Q: The target is a YbaB/EbfC family nucleoid-associated protein from Nocardia: MSTAMDALEALVWQQLHTVRDLSEQITAIRVREASADGAVIAEVDGNGTLQDLTLSEAILTMSTNEFESAVVTTARRAAHLAIARRGALVTTYLHALTHSESSLDVPADRQGPADQRPTAVMPDQDRKWL

The starting design is an 88-residue minibinder: MDLSFLKRYGPNLARMRVGKGELDSERFKRLKEMFPEFAEKVEEDLEEEDDDYESLIIIYPIGDNIYRAFDVRSKNGNPVEVRSEILQ

Predicted structure:
């Protein structure tokens, strides 16, 4: 019973470390995209939230409506790519979790609560940001 | 701080177009309440120009109650100047 509880504690700590590592990787996602002419550059995080917008003098060569379209299109593309990168991280995490569960059926390999396995890559899915 | 009174390009990027005739608008008054020094600069610049000038204001958060703002000024639908600053 206490050995089973020790194994459960180790599994819980392993999962907590893995989730923290995934969260840190997702938090570190930055995607930077530019409009076709380079006039608008958008940077977004892994949630598709805008972190920076750079506007250059090249916007003076376009109409205000073309400029607004460039901002929207560039920001959307950056968000779609950032969300796709997040999805790839989650996929790798889920794959690593599946392999870790297989290891738990062989307790002789268990060394303790500290698990240093790297965090997974998110799935590649088409997700709409909003 | 809530920017819902502005039109949005997405979840965190707000915009407003304002010409001289919109300086009385409810939307611009709300901007003056939130960012009085920035709004005064926009107002002064528009009042000194012809009626065919317009400001496209773009605002997004960069921290807790900290924003980046652009004033993209246009004449007859064509941008002629871009300015930016940090707002609190």
């Amino acid at each position: 019973m206490s050995t089973a509880m020790d194994a459960l504690e180790a599994l819980v700590w392993q999962q907590l470390h893995t989730v923290r590592d995934l969260s840190e990787q997702i938090t570190a996602i930055r995607v930077r995209e530019a409009s076709a002419d380079g006039a608008v550059i958008a940077e977004v995080d892994g949630n598709g939230t805008l972190q920076d917008l750079t506007l250059s003098e090249a916007i003076l060569t376009m109409s205000t409506n073309e400029f607004e379209s460039a901002v929207v299109t560039t920001a959307r593309r950056a968000a779609h790519l950032a969300i796709a990168r997040r999805g790839a991280l989650v996929t790798t995490y889920l794959h690593a979790l599946t392999h870790s569960e297989s290891s738990l059926d062989v307790p002789a390999d268990r060394q303790g609560p500290a698990d240093q396995r790297p965090t997974a890559v998110m799935p590649d899915q088409d997700r709409k940001w909003l | 701080m809530d920017l819902s009174f502005l039109k949005r390009y997405g979840p965190n990027l707000a915009r407003m177009r304002v010409g001289k005739g919109e300086l009385d608008s409810e939307r611009f008054k709300r901007l003056k309440e939130m960012f009085p020094e920035f709004a005064e600069k926009v107002e002064e610049d528009l009042e000194e120009e012809d009626d065919d000038y317009e400001s496209l204001i773009i605002i997004y958060p960069i921290g807790d109650n900290i924003y980046r703002a652009f004033d993209v000024r246009s004449k007859n639908g064509n941008p002629v100047e871009v300015r930016s600053e940090i707002l609190q």

Where do they meet?

A: The binder's strands cover a hydrophobic patch formed by target Leu50, Leu53, Leu55, Ile59 and Phe67, with polar contacts to target Asp52, Thr64 and Glu68. Every structure and change in binding described here is predicted, not measured.

Q: Binder Ile58 rests on target Phe67, while binder Tyr60 covers target Leu50 and hydrogen-bonds to Asp52 and the Leu53 backbone. Is binding impaired by isoleucine 58 to valine with tyrosine 60 to leucine?

A: Yes, it is predicted to be impaired. The mutant has no reliable placement on the target, so its contacts are unknown. Both side chains shrink and the hydroxyl disappears, which may cost packing and hydrogen bonding.

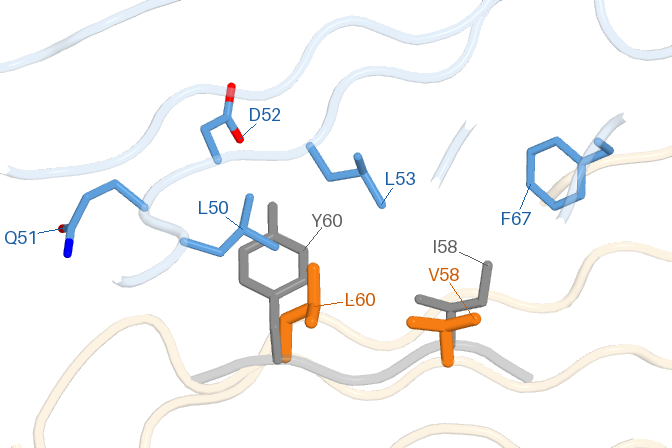
Isoleucine 58 to valine and tyrosine 60 to leucine are overlaid on the parent's pose, old side chains gray and new orange, with target Leu50, Asp52, Leu53 and Phe67 in blue. Throughout, dashed lines are the polar contacts of just the one model drawn; only those that persist from model to model count as bonds in the text.

Q: Binder Ile62 grazes target Gln51, and binder Pro79 lies against target Leu60, Ser63 and Thr64. Would isoleucine 62 to glutamine with proline 79 to histidine make binding worse or better?

A: Worse, by prediction, and the bound arrangement is uncertain. Histidine may fit poorly where the compact proline sits, though either mutation could be responsible.

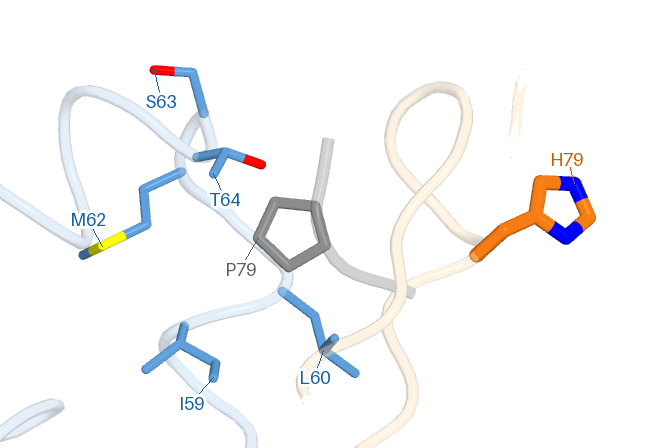
Proline 79 to histidine is overlaid on the parent's pose beside target Leu60, Ser63 and Thr64.

Q: Binder Tyr9 touches target Val72 and hydrogen-bonds to Glu68, while the binder's loop residue Pro11 meets target Trp129. After tyrosine 9 to phenylalanine and proline 11 to tryptophan, how well does it bind?

A: Less well than before, the predictions suggest. No dependable complex emerges, but losing the hydroxyl or the proline's restraint on the loop could matter.

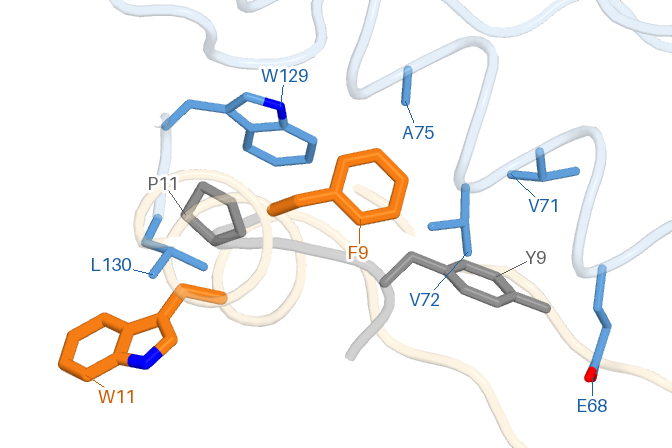
Tyrosine 9 to phenylalanine and proline 11 to tryptophan are overlaid on the parent's pose near target Glu68, Val72 and Trp129.

Q: Binder Arg68 brushes target Asp52, and binder Val82 sits on target Ile59. Summarise the consequence of arginine 68 to proline with valine 82 to glutamate.

A: Reduced predicted binding, with no trustworthy structure to inspect. Proline may disrupt its strand, and glutamate would bring charge to a hydrophobic contact. The starting design remains the parent sequence.

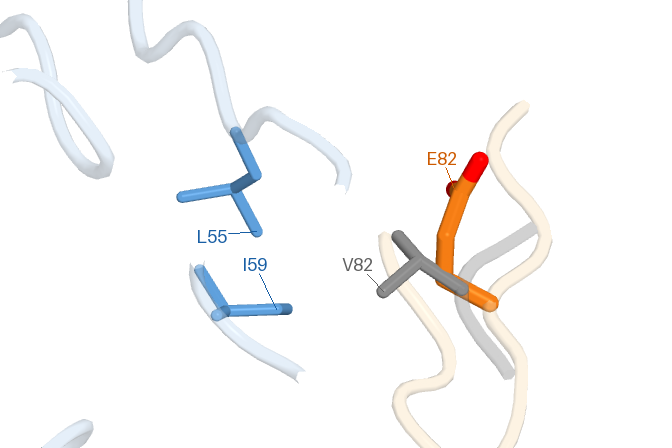
Valine 82 to glutamate is overlaid on the parent's pose beside target Leu55 and Ile59.

Q: Arg15, on the binder's second strand, lies against target Glu68 and forms a salt bridge with it. Is the arginine 15 to isoleucine mutant a poorer binder than the parent sequence?

A: No, it is predicted to be far better, and it becomes the parent sequence. Ile15 still packs against target Glu68, and binder Pro11 gains contact with target Leu50 and Ala75. A branched, strand-favoring side chain probably offers more here than a flexible salt bridge.

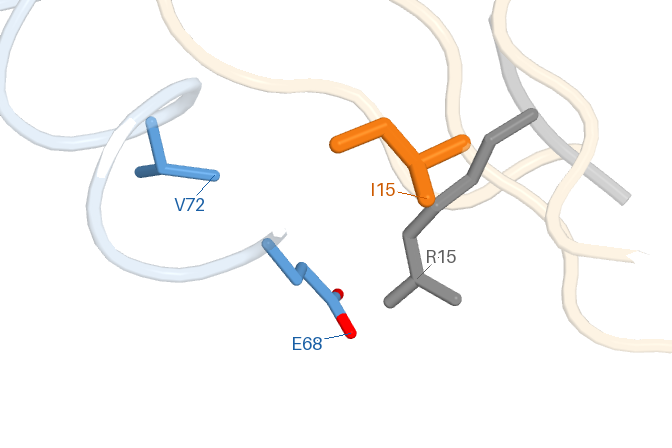
Arginine 15 to isoleucine is shown with target Glu68 and Val72.

Q: Binder Arg17 hydrogen-bonds to target Asn65 and pairs with Glu68, while binder Val82 touches target Ile59. Should I expect arginine 17 to threonine with valine 82 to tryptophan to boost binding?

A: Yes, a boost is predicted, and both mutations carry forward. Thr17 makes no lasting contact, but Trp82 spreads across target Leu55, Ser56, Glu57 and Ile59. That broader coverage plausibly outweighs the lost polar contacts.

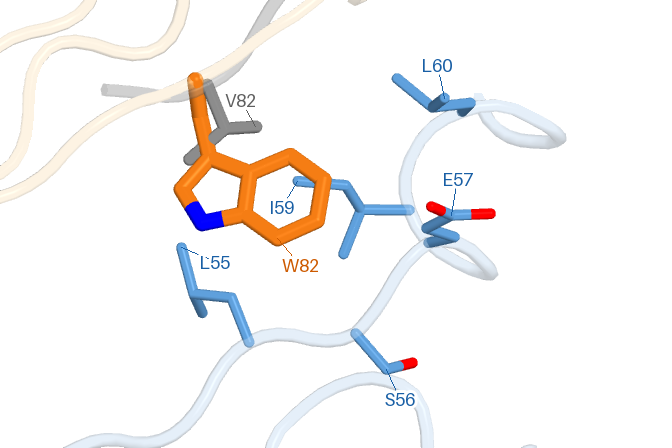
Valine 82 to tryptophan is shown with target Leu55, Ser56, Glu57 and Ile59.

Q: Binder Trp82 covers that patch, while Asp24, in a binder loop, has no stable target contact. Is binding impaired by aspartate 24 to asparagine with tryptophan 82 to valine?

A: Yes, predicted binding falls, so the parent sequence stays. Val82 reaches only target Ile59, although binder Pro79 picks up target Leu60. Asn24 makes no stable contact either, which points to the missing tryptophan ring as the likely cause.

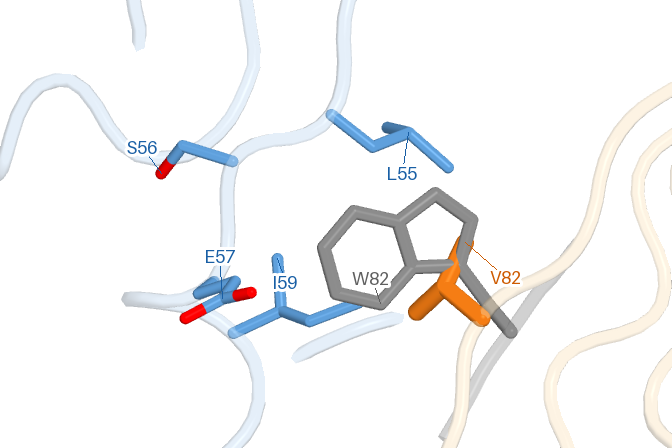
Tryptophan 82 to valine is shown with target Leu55, Ser56, Glu57 and Ile59.

Q: Binder Leu13 lightly touches target Leu50, Val71 and Ala75, and binder Ile15 rests on target Glu68. Would leucine 13 to phenylalanine with isoleucine 15 to histidine make binding worse or better?

A: Far worse, as computed. Phe13 presses against target Leu50, Val71 and Val72, while His15 hardly reaches target Glu68. Lost packing at 15 or crowding at 13 could explain it.

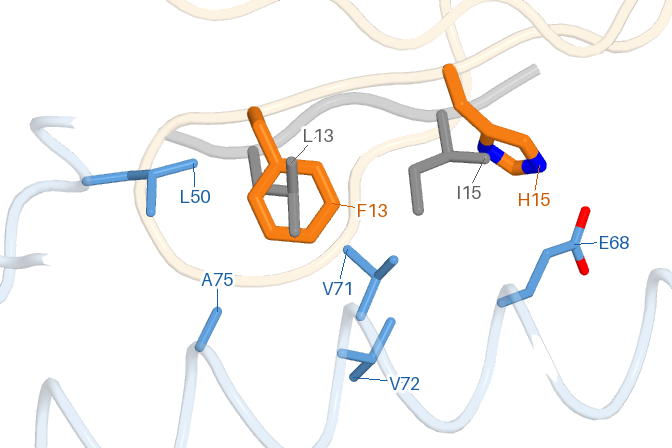
Leucine 13 to phenylalanine and isoleucine 15 to histidine are shown with target Leu50, Glu68, Val71 and Val72.

Q: Binder Pro11 now sits on target Gly48, and binder Asn78 skims target Met62, Ser63 and Thr64. After proline 11 to tyrosine and asparagine 78 to arginine, how well does it bind?

A: About as well as before, by prediction, so neither is kept. Tyr11 touches target Gly48 and Ala79, and Arg78 hydrogen-bonds to the target's Thr61 backbone. These additions may be worth little, or their effects may cancel.

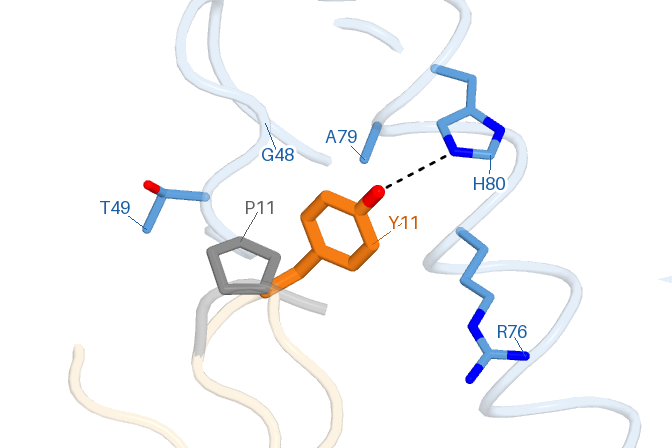
Proline 11 to tyrosine is shown with target Gly48, Thr49 and Ala79.

Q: Binder Pro61 grazes target Leu50, and binder Asn78 has those same light contacts. Summarise the consequence of proline 61 to glutamate with asparagine 78 to arginine.

A: Enhanced predicted binding, giving a new parent sequence. Glu61 still only grazes target Leu50, and Arg78 bonds to the target's Thr61 backbone. Elsewhere, binder Gly10 gains a backbone hydrogen bond with target Lys128, and binder Pro11 meets target Trp129. Removing a strand proline may let the sheet settle, but neither mutation is tested alone.

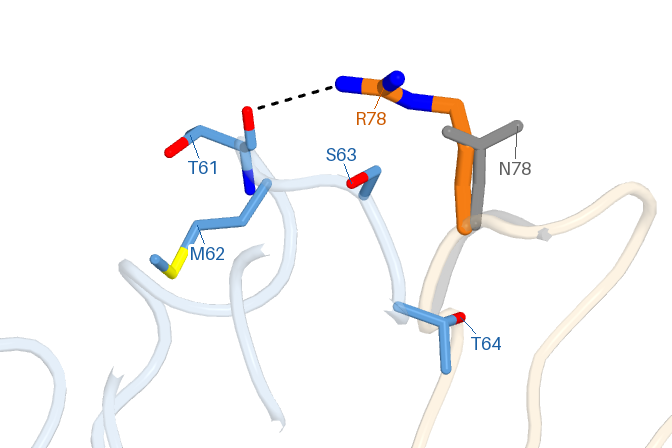
Asparagine 78 to arginine is shown with target Thr61, Met62, Ser63 and Thr64.

Q: Binder Asn12 lies against target Thr49 and Leu50, hydrogen-bonding to the latter's backbone, while binder Thr17 just reaches target Glu68. Is the mutant with asparagine 12 to methionine and threonine 17 to isoleucine a poorer binder?

A: Yes, it is predicted to be poorer. Met12 loses its hold, and Ile17 stays marginal. Binder Tyr9 gains a hydrogen bond to target Glu68, but the binder loop's contacts with target Lys128 and Trp129 disappear. The asparagine's amide probably anchors that loop.

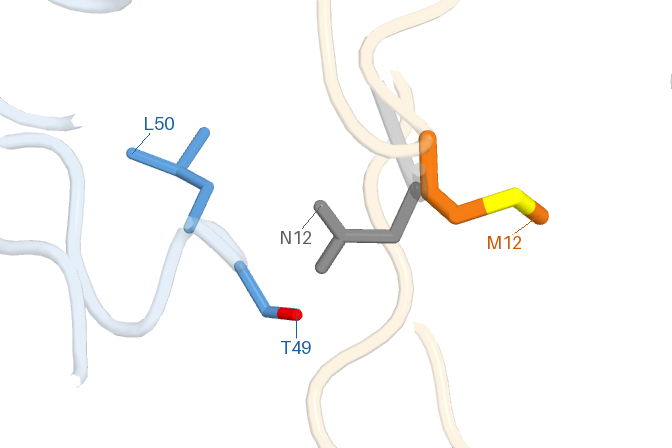
Asparagine 12 to methionine is shown with target Thr49 and Leu50.

Q: Binder Leu13 rests on target Leu50, and binder Arg78 bonds to target Thr61. Should I expect leucine 13 to methionine with arginine 78 to asparagine to boost binding?

A: No, expect about the same binding, and the parent sequence stays. Met13 reaches target Leu50, Val71 and Trp129, Asn78 loses the hydrogen bond, and binder Arg8 approaches the similarly charged target Lys128. Gains and losses may balance.

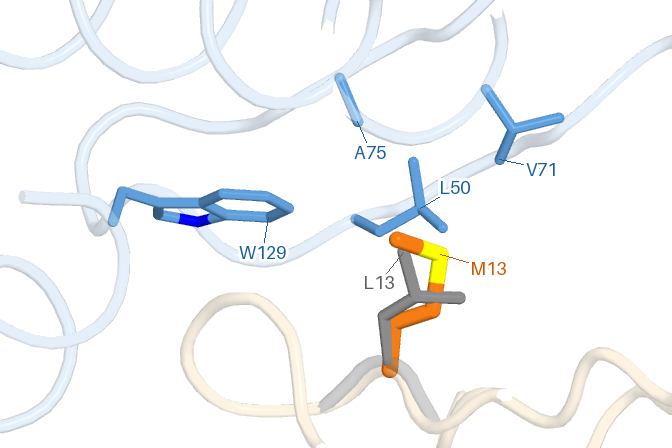
Leucine 13 to methionine is shown with target Leu50, Val71 and Trp129.

Q: Binder Phe70 covers target Leu53 and Leu55, and the backbone of binder Gly77 hydrogen-bonds with target Thr64. Is binding impaired by phenylalanine 70 to methionine with glycine 77 to serine?

A: Yes, modelled binding is impaired. Met70 only brushes target Leu55, and Ser77 has no lasting contact. The binder shifts, making some new contacts but losing its bonds to the target's Leu50 and Lys128 backbones. Both the flat ring and glycine's backbone freedom may help seat it.

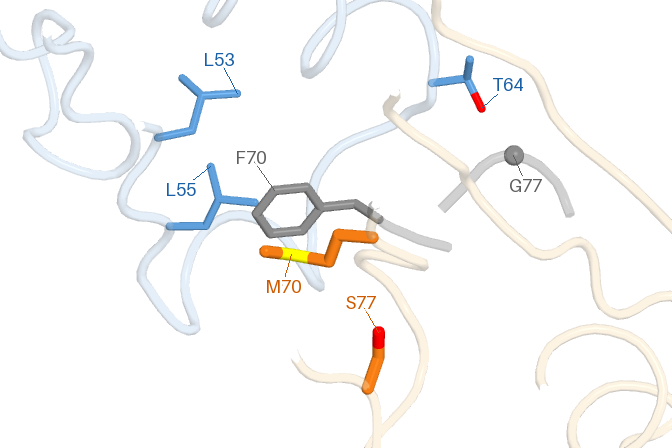
Phenylalanine 70 to methionine and glycine 77 to serine are shown with target Leu53, Leu55 and Thr64.

Q: Binder Gly10 bonds to the target's Lys128 backbone, and binder Leu13 touches target Leu50. Would glycine 10 to isoleucine with leucine 13 to tyrosine make binding worse or better?

A: Much worse, according to the prediction. Ile10 trades that bond for contact with target Arg76, Tyr13 stays on target Leu50, and binder Pro11 leaves target Trp129. Added bulk at either position may distort the loop.

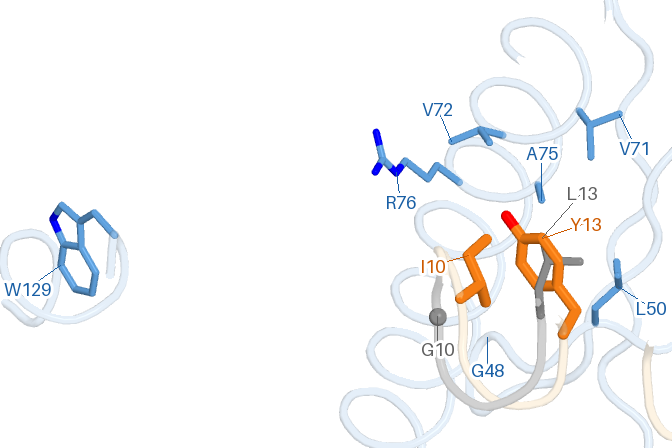
Glycine 10 to isoleucine and leucine 13 to tyrosine are shown with target Leu50, Arg76 and Trp129.

Q: Binder Asn12 and Gly77 hydrogen-bond to target Leu50 and Thr64 respectively. After asparagine 12 to serine and glycine 77 to leucine, how well does it bind?

A: It is expected to bind far less well. Ser12 merely grazes target Trp129, Leu77 finds no steady partner, and the binder moves. Releasing both loop anchors probably costs more than the contacts gained elsewhere repay.

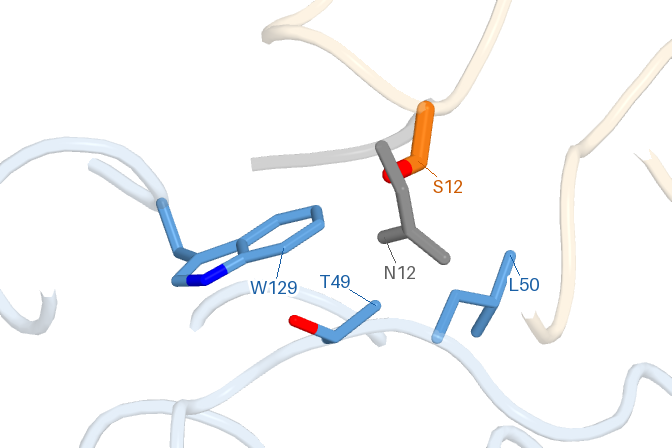
Asparagine 12 to serine is shown with target Thr49, Leu50 and Trp129.

Q: Binder Gly77 holds target Thr64, while binder Trp82 spans target Leu55, Ser56, Glu57, Ile59 and Leu60. Summarise the consequence of glycine 77 to threonine with tryptophan 82 to tyrosine.

A: Greatly reduced predicted binding. Thr77 touches target Leu55 instead, Tyr82 makes no stable contact, and binder Arg78 loses target Thr61. Threonine may distort the loop, and the smaller ring may cover the patch poorly, but their effects cannot be separated.

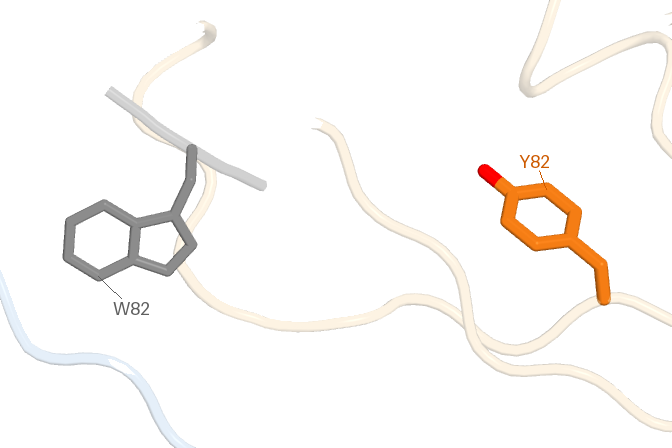
Tryptophan 82 to tyrosine is shown with the parent overlaid on the mutant's pose and no target residue near enough to draw.

Q: Which design comes out best overall?

A: The one combining arginine 15 to isoleucine, arginine 17 to threonine, proline 61 to glutamate, asparagine 78 to arginine and valine 82 to tryptophan. It is predicted to bind far better than the start, with a confidently modelled interface.

Its sequence is: MDLSFLKRYGPNLAIMTVGKGELDSERFKRLKEMFPEFAEKVEEDLEEEDDDYESLIIIYEIGDNIYRAFDVRSKNGRPVEWRSEILQ

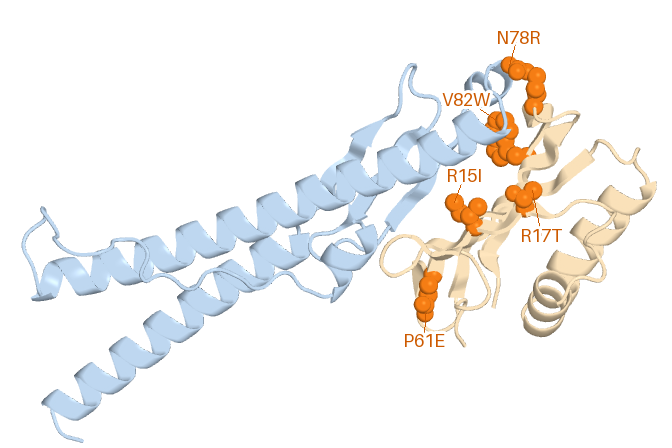
The final complex shows the target in pale blue and the binder in pale orange, with side chains that differ from the start as orange spheres.

Q: What does this target want from a binder?

A: The predictions favor hydrophobic strands held in place by hydrogen-bonding loops. Binder Ile15 against target Glu68 has the clearest support, followed by the broad ring of binder Trp82 around target Leu55 and Ile59. Binder Ile58, Tyr60 and Phe70 cover target Leu50, Leu53, Leu55 and Phe67, while binder Gly10, Asn12 and Gly77 bond to the target's backbone. Binder Glu61 and Arg78 are favored together, and leucine or methionine seems acceptable at binder position 13.

On the binder, the predictions argue against replacing those loop anchors, shrinking the interface aromatics, putting an aromatic ring at 13, or choosing arginine at 15 just for its salt bridge. Only the last warning rests on a single mutation, while the others are inferred from pairs.